Client: The site on this bacterial dehydratase features a tryptophan on a helix, beside loops bearing prolines and phenylalanines.

The target is: MCKPGRKGKKVKSFSSPDELLSERGSHLGYSRWIEIDQNRIDLFAEATGDSQWIHVDPQKASEGPFGMTIAHGYLTLSLTNHLLPEIFHVEGISMGINYGTDRVRFPSPVTVGSSVRLGAELLDVTEIEGGVQTVIRLTVEIEGGERPACVVDSLSRFIW

The starting minibinder is: SEAYEKQKSALEFIIKQLKIEGDEEKEAIIKERLKEFIKNAPKMTDDEMWDAWWESFKLAWYR

Here is the predicted structure of the unmutated complex.
Amino acid sequence: MCKPGRKGKKVKSFSSPDELLSERGSHLGYSRWIEIDQNRIDLFAEATGDSQWIHVDPQKASEGPFGMTIAHGYLTLSLTNHLLPEIFHVEGISMGINYGTDRVRFPSPVTVGSSVRLGAELLDVTEIEGGVQTVIRLTVEIEGGERPACVVDSLSRFIW
Amino acid sequence: SEAYEKQKSALEFIIKQLKIEGDEEKEAIIKERLKEFIKNAPKMTDDEMWDAWWESFKLAWYR
Repeated sequence: MCKPGRKGKKVKSFSSPDELLSERGSHLGYSRWIEIDQNRIDLFAEATGDSQWIHVDPQKASEGPFGMTIAHGYLTLSLTNHLLPEIFHVEGISMGINYGTDRVRFPSPVTVGSSVRLGAELLDVTEIEGGVQTVIRLTVEIEGGERPACVVDSLSRFIW
Repeated sequence: SEAYEKQKSALEFIIKQLKIEGDEEKEAIIKERLKEFIKNAPKMTDDEMWDAWWESFKLAWYR
């Protein structure tokens, strides 16, 4: 039922551990593009207490190396959970657990007004009691950019 | 090269701004990184040059 060659154009759906295991090593697709505006950056700054001028002071940032404000690295990481449901979801589970991350990198900043999207590659799936653990490489791409904003290996558990 | 001049200027900007902010410890760290960048640049790819200054920018201000 869950063969990689059957993937379409929409959100992938997995309904069993075997379906996830069979997709090990596949790229799961992309989210939509979203624009990161100054209001979102300012809200994140307030929520985290990171009000560094590079993020929240457009006048000073205009004199900096990017000519404008940039998003926090952690904002780009945090958006992955917002965008991931547009790529895939797992049906019939009793729990989906954000178990953590391994490696996180921020290769390039996102300037204000830029759009980003999420790509997800299912690097590994292992059986655990009651379900599976996945390692998904999440890549936050910047529209028109060569380097991603964020690359993270995310660990999730899906329990039935 | 064009990448070298761009990234060298970016490192110099970081040093200048840290001096204005009075962050003597970070200023000293980035000055040392600039010296290493200039020394090593003939052997660096454009991506490595980007990474060198970007890592310094992240040290200074980026989270």

How do they meet?

Consultant: Mostly through aromatic side chains on the binder's third helix and tail, with the first helix reaching target Trp53. All structures and binding effects here are model predictions, and experiments might disagree.

Client: What does a candidate with binder substitutions Gln17→Trp, Trp54→Met and Arg63→Tyr do?

Consultant: Predicted binding is reduced, with no reliable pose. In the baseline, Gln17 grazes target Trp53 and Lys60, and Arg63 lies against target Tyr74. Trp54 packs on target Phe66 and Pro107 to Pro109 while hydrogen-bonding to that loop's backbone. Methionine lacks its broad ring and NH donor, though any of the three changes could be responsible.

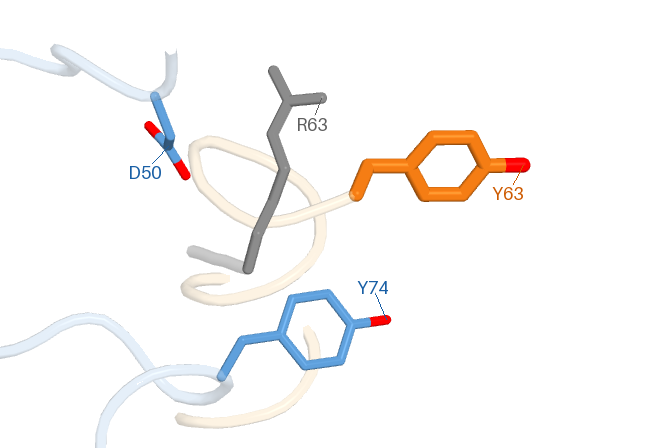
Arg63→Tyr overlaid on the earlier pose near target Asp50 and Tyr74, with the old side chain gray, the new one orange and target residues blue. The close-ups each come from a single predicted structure, whose polar contacts are dashed; the discussion ignores those that don't recur across predictions.

Client: And Glu21→His, Phe57→Leu and Trp61→Tyr?

Consultant: That candidate is predicted to bind far more weakly, and its placement is uncertain. Binder Glu21 normally hydrogen-bonds to target Trp53, Phe57 sits among target Ile54, Pro65, Phe66 and Ile70, and Trp61 covers target Gln52 to Ile54. Smaller side chains may underfill these largely nonpolar surfaces.

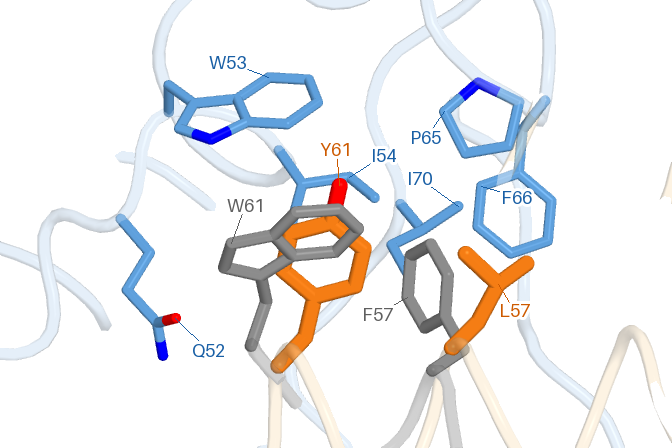
Trp61→Tyr and Phe57→Leu beside target Trp53, Ile54, Phe66 and Ile70.

Client: What about Asp46→Phe, Phe57→Tyr and Tyr62→His?

Consultant: They are expected to hurt badly, and no dependable pose emerges. Binder Asp46 has no steady contact to lose. Tyrosine at 57 would bring a hydroxyl into a greasy patch, while histidine may not reproduce the hydrogen bonds from Tyr62, in the tail, to the backbone of target Ala71 and Gly73.

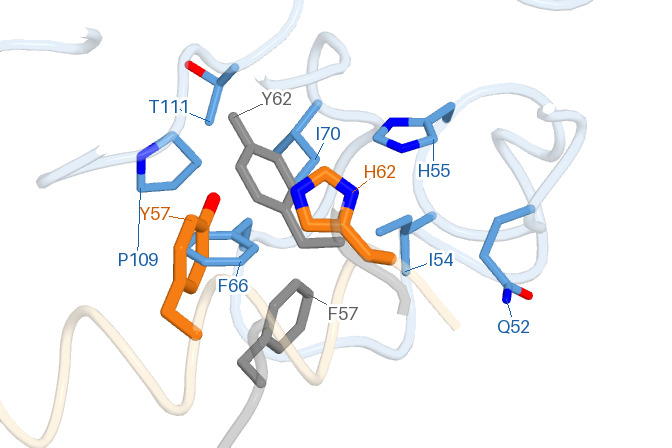
Tyr62→His and Phe57→Tyr overlaid on the earlier pose near target Ile54, His55, Phe66 and Ile70.

Client: Lys58→Gln by itself?

Consultant: Predicted binding is essentially unchanged, so the baseline stays. Both side chains hydrogen-bond to the backbone of target Phe106, suggesting that this third-helix position needs no positive charge.

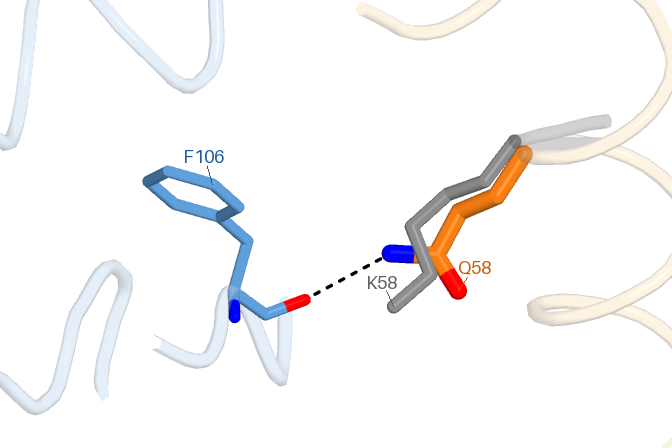
Lys58→Gln beside target Phe106.

Client: How does Trp50→Glu fare?

Consultant: It is predicted to be deleterious, with no trustworthy pose. Binder Trp50 rests on target Pro109 and Arg147 and hydrogen-bonds to the Pro107 backbone. Glutamate might seem a natural partner for arginine, but the ring's packing probably matters more.

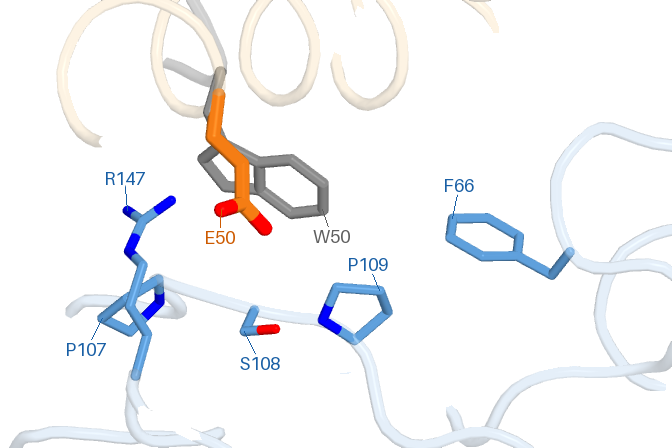
Trp50→Glu near target Pro107, Pro109 and Arg147.

Client: And Ala10→Asp, in the first helix?

Consultant: Predicted binding is improved, and this becomes the baseline. Alanine has no steady contact, whereas aspartate brushes target Pro65. Binder Trp50 also loses its hydrogen bond to target Pro107, so the contacts don't readily explain the gain.

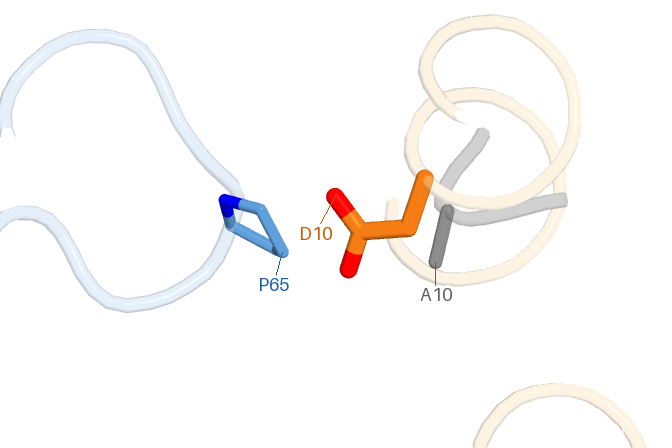
Ala10→Asp beside target Pro65.

Client: What happens with Glu32→Lys, Trp50→Phe and Tyr62→Met?

Consultant: The candidate is predicted to bind more weakly. Binder position 32, in the second helix, stays clear of the target. Phe50 keeps target Arg147 but lets go of Pro109. Met62 touches only target Ile54, giving up tyrosine's hydrogen bonds and its packing on His55, Ile70, His72, Gly73 and Phe106. Binder Trp54 gains target Ile70, but Arg63 loses its backbone bond to target Gly73. The blame can't be assigned to one substitution.

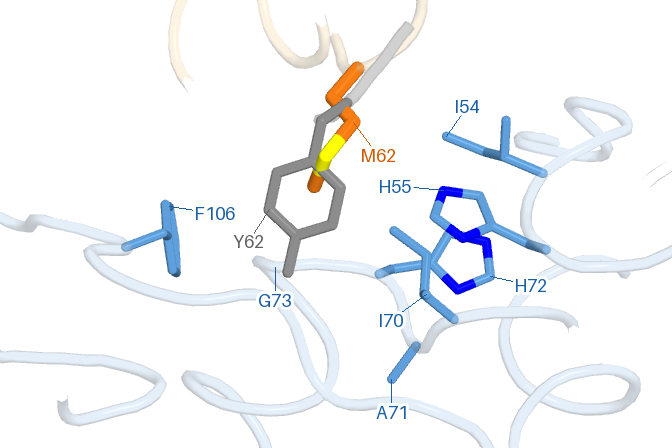
Tyr62→Met among target Ile54, His55, Ile70 and Phe106.

Client: Arg63→Tyr alone?

Consultant: It is expected to hurt. The binder's last residue gives up a salt bridge to target Asp50, and the new ring packs on target His55, Ile70, His72 and Phe106. That is largely Tyr62's territory, and Tyr62 loses His55 and Ile70, while binder Trp61 loses target Gln52. The tyrosines seem to compete for one site.

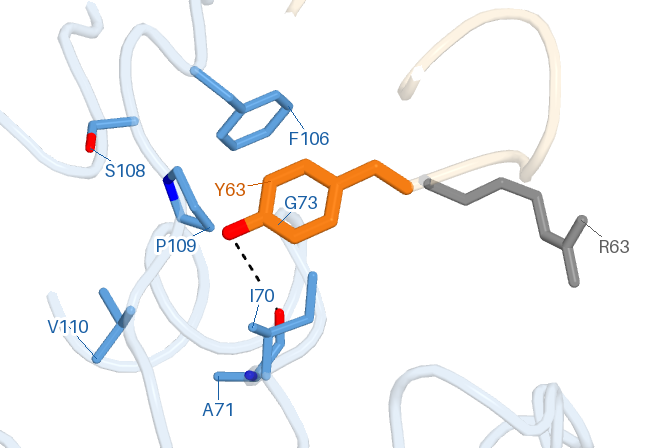
Arg63→Tyr near target Ile70, Gly73, Phe106 and Pro109.

Client: Consider Gln17→Tyr, Trp50→Leu and Trp54→Tyr.

Consultant: Predicted binding is sharply reduced, and the pose is unresolved. Binder Gln17 makes only glancing contact, but both tryptophans lie on the target loop around Pro109. Leucine has no flat face, and tyrosine places its donor differently, so that loop may be poorly covered.

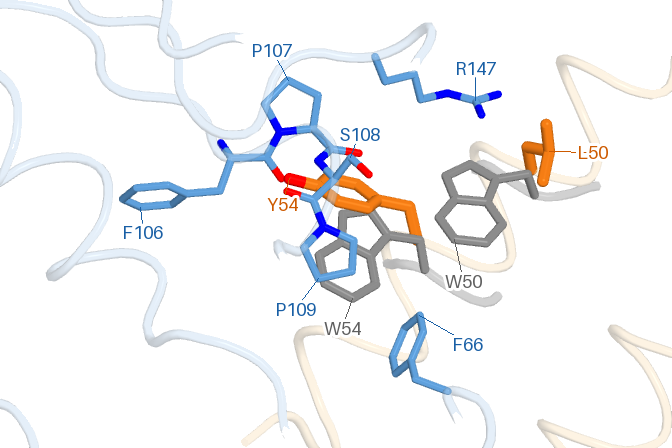
Trp54→Tyr and Trp50→Leu overlaid on the earlier pose near target Phe66, Pro107, Pro109 and Arg147.

Client: What of Phe13→Arg, Phe57→Ile and Arg63→Phe?

Consultant: Together they are predicted to be strongly deleterious, leaving no credible pose. Binder Phe13 lies across target Trp53 and Glu63 to Pro65. Arginine would put a charge there, isoleucine would remove the ring at 57, and Phe63 cannot form the salt bridge to target Asp50. Each could contribute.

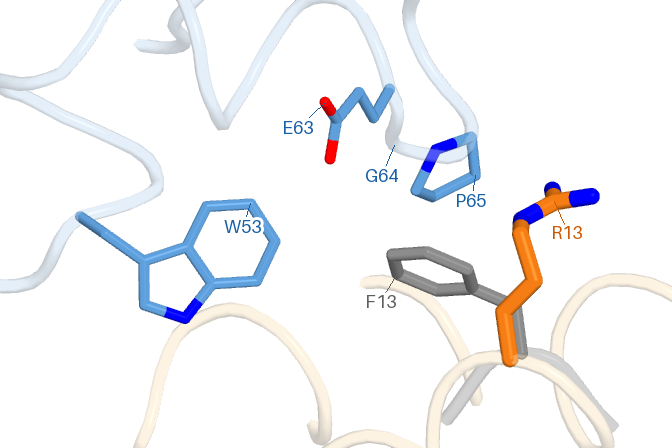
Phe13→Arg overlaid on the earlier pose near target Trp53, Glu63, Gly64 and Pro65.

Client: And Gln17→Asn, Glu21→Ile and Tyr62→Ile?

Consultant: This candidate is predicted to bind much more weakly, with its position in doubt. Asparagine shortens the reach toward target Trp53. The isoleucine side chains can replace neither Glu21's hydrogen bond to that tryptophan nor Tyr62's bonds to the target backbone, which may explain the drop.

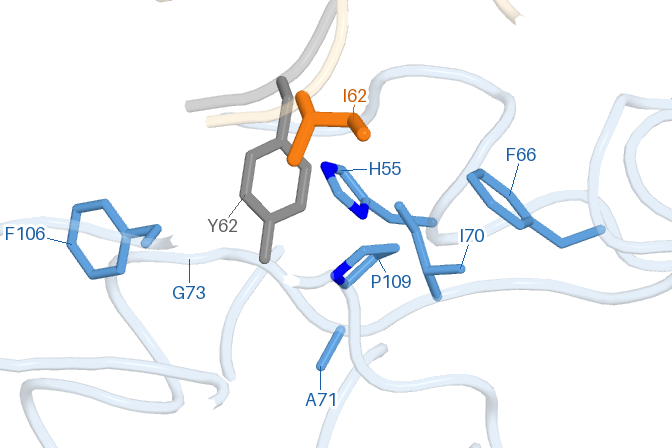
Tyr62→Ile near target His55, Ile70, Ala71 and Phe106.

Client: How about Asp51→Glu, Trp53→Met and Lys58→Gln, all in the binder's third helix?

Consultant: They are expected to help, and all three enter the baseline. Glu51 only grazes target Arg147, where aspartate forms a salt bridge. Met53 keeps target Phe66 but leaves Pro65, and Gln58 retains the bond to target Phe106. Binder Lys6 gains a hydrogen bond to the Pro65 backbone, while Arg63 loses its bond to target Gly73. Perhaps the slimmer methionine lets the first helix settle closer, but its effect isn't isolated.

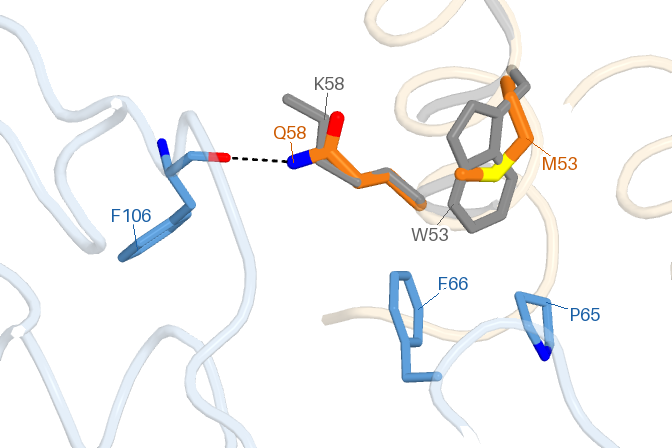
Trp53→Met and Lys58→Gln beside target Pro65, Phe66 and Phe106.

Client: What do Lys6→Ile, Tyr62→Ser and Arg63→Asn do?

Consultant: Predicted binding is greatly reduced, without a convincing pose. Isoleucine can't make Lys6's hydrogen bond to target Pro65, and serine is probably too small for the space Tyr62 fills. Binder Arg63 touches the target only lightly in this baseline, so it may matter less.

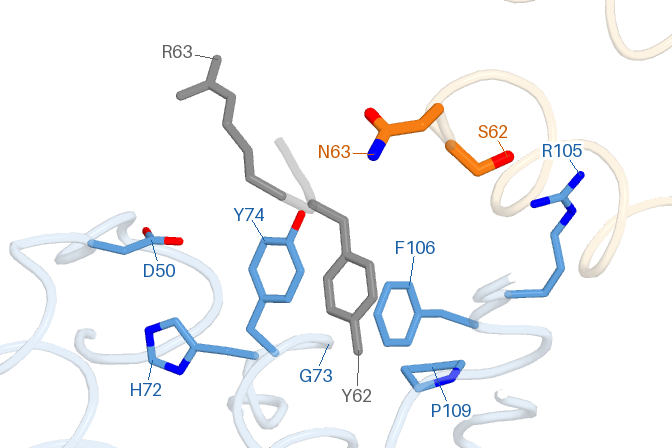
Tyr62→Ser and Arg63→Asn overlaid on the earlier pose near target Asp50, His72, Tyr74 and Phe106.

Client: And Lys16→Arg, Trp50→Phe and Tyr62→Met?

Consultant: The candidate is predicted to bind more tightly and becomes the baseline. Binder position 16, in the first helix, has no steady contact either way. Phe50 loses target Ser108 but holds both Pro109 and Arg147, and binder Trp54 adds target Ile70. Met62 merely skims Ile54, Ile70, Ala71 and Gly73, without tyrosine's hydrogen bonds.

The same substitutions at 50 and 62 are expected to hurt alongside Glu32→Lys on the earlier baseline. Context evidently matters, though the contacts don't fully explain the reversal.

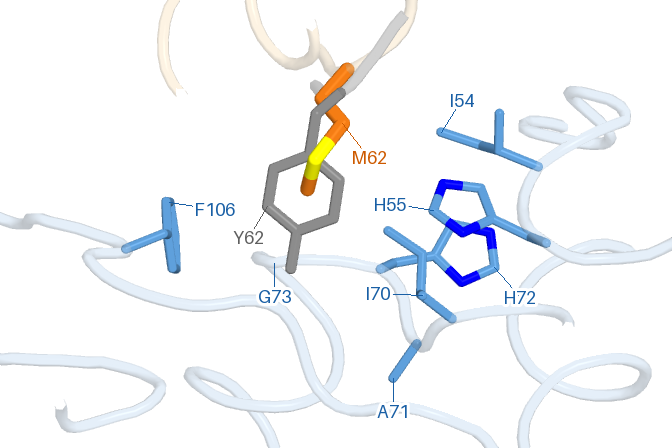
Tyr62→Met among target Ile54, Ile70, Ala71 and Gly73.

Client: What about Asp10→Glu, Trp61→Ile and Met62→Thr?

Consultant: That set is expected to hurt severely. Glu10 packs on target Pro65 just as aspartate does, but Ile61 loses target Trp53 and Thr62 makes no lasting contact. Binder Phe57 trades target Ile70 for Trp53, and Lys6 loses its hydrogen bond. Shrinking the side chains at 61 and 62 plausibly loosens the wider fit.

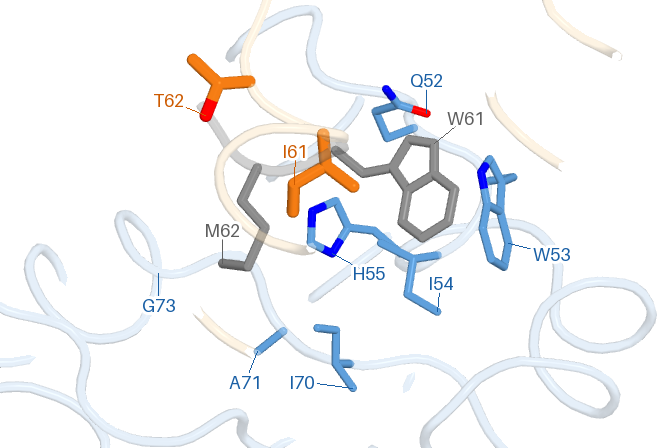
Trp61→Ile and Met62→Thr near target Gln52, Trp53, Ile54 and Ile70.

Client: And Ile20→Glu?

Consultant: It is predicted to be neutral, and the baseline stands. Neither side chain at this first-helix position steadily touches the target, which may be why the added charge matters so little.

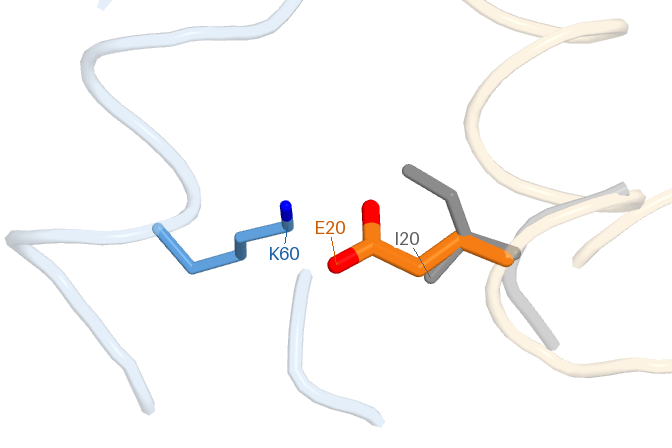
Ile20→Glu near target Lys60.

Client: Which design comes out best overall?

Consultant: The one carrying Ala10→Asp, Lys16→Arg, Trp50→Phe, Asp51→Glu, Trp53→Met, Lys58→Gln and Tyr62→Met. It is predicted to bind far more tightly than the start, with a confidently modelled interface.

Its sequence is: SEAYEKQKSDLEFIIRQLKIEGDEEKEAIIKERLKEFIKNAPKMTDDEMFEAMWESFQLAWMR

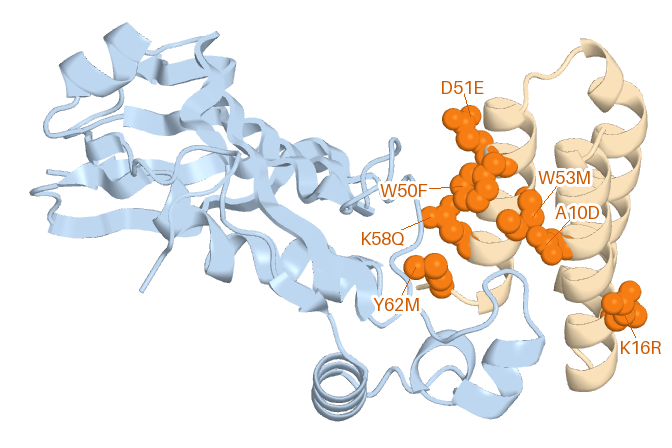
The final complex, with the target pale blue, the binder pale orange and side chains that differ from the start as orange spheres.

Client: So what does this target want from a binder?

Consultant: The predictions favor an aromatic core: binder Trp54 packing on and hydrogen-bonding to the target's Phe106 to Pro109 loop, Phe57 against target Phe66 and Ile70, and Phe13 and Trp61 on target Trp53. These positions change only in combinations, so their individual importance is inferred.

Around that core, they favor an aromatic ring at binder position 50, aspartate at 10, a hydrogen-bond donor at 58, and a sizeable side chain such as tyrosine or methionine at 62. Methionine suffices at 53. Polar support comes from binder Lys6, Glu21 and Asp47, which meet the target's Pro65 backbone, Trp53 and Arg147 respectively. They argue against shrinking the core rings, putting glutamate at 50, using short side chains at 62, or placing a tyrosine at 63 next to Tyr62.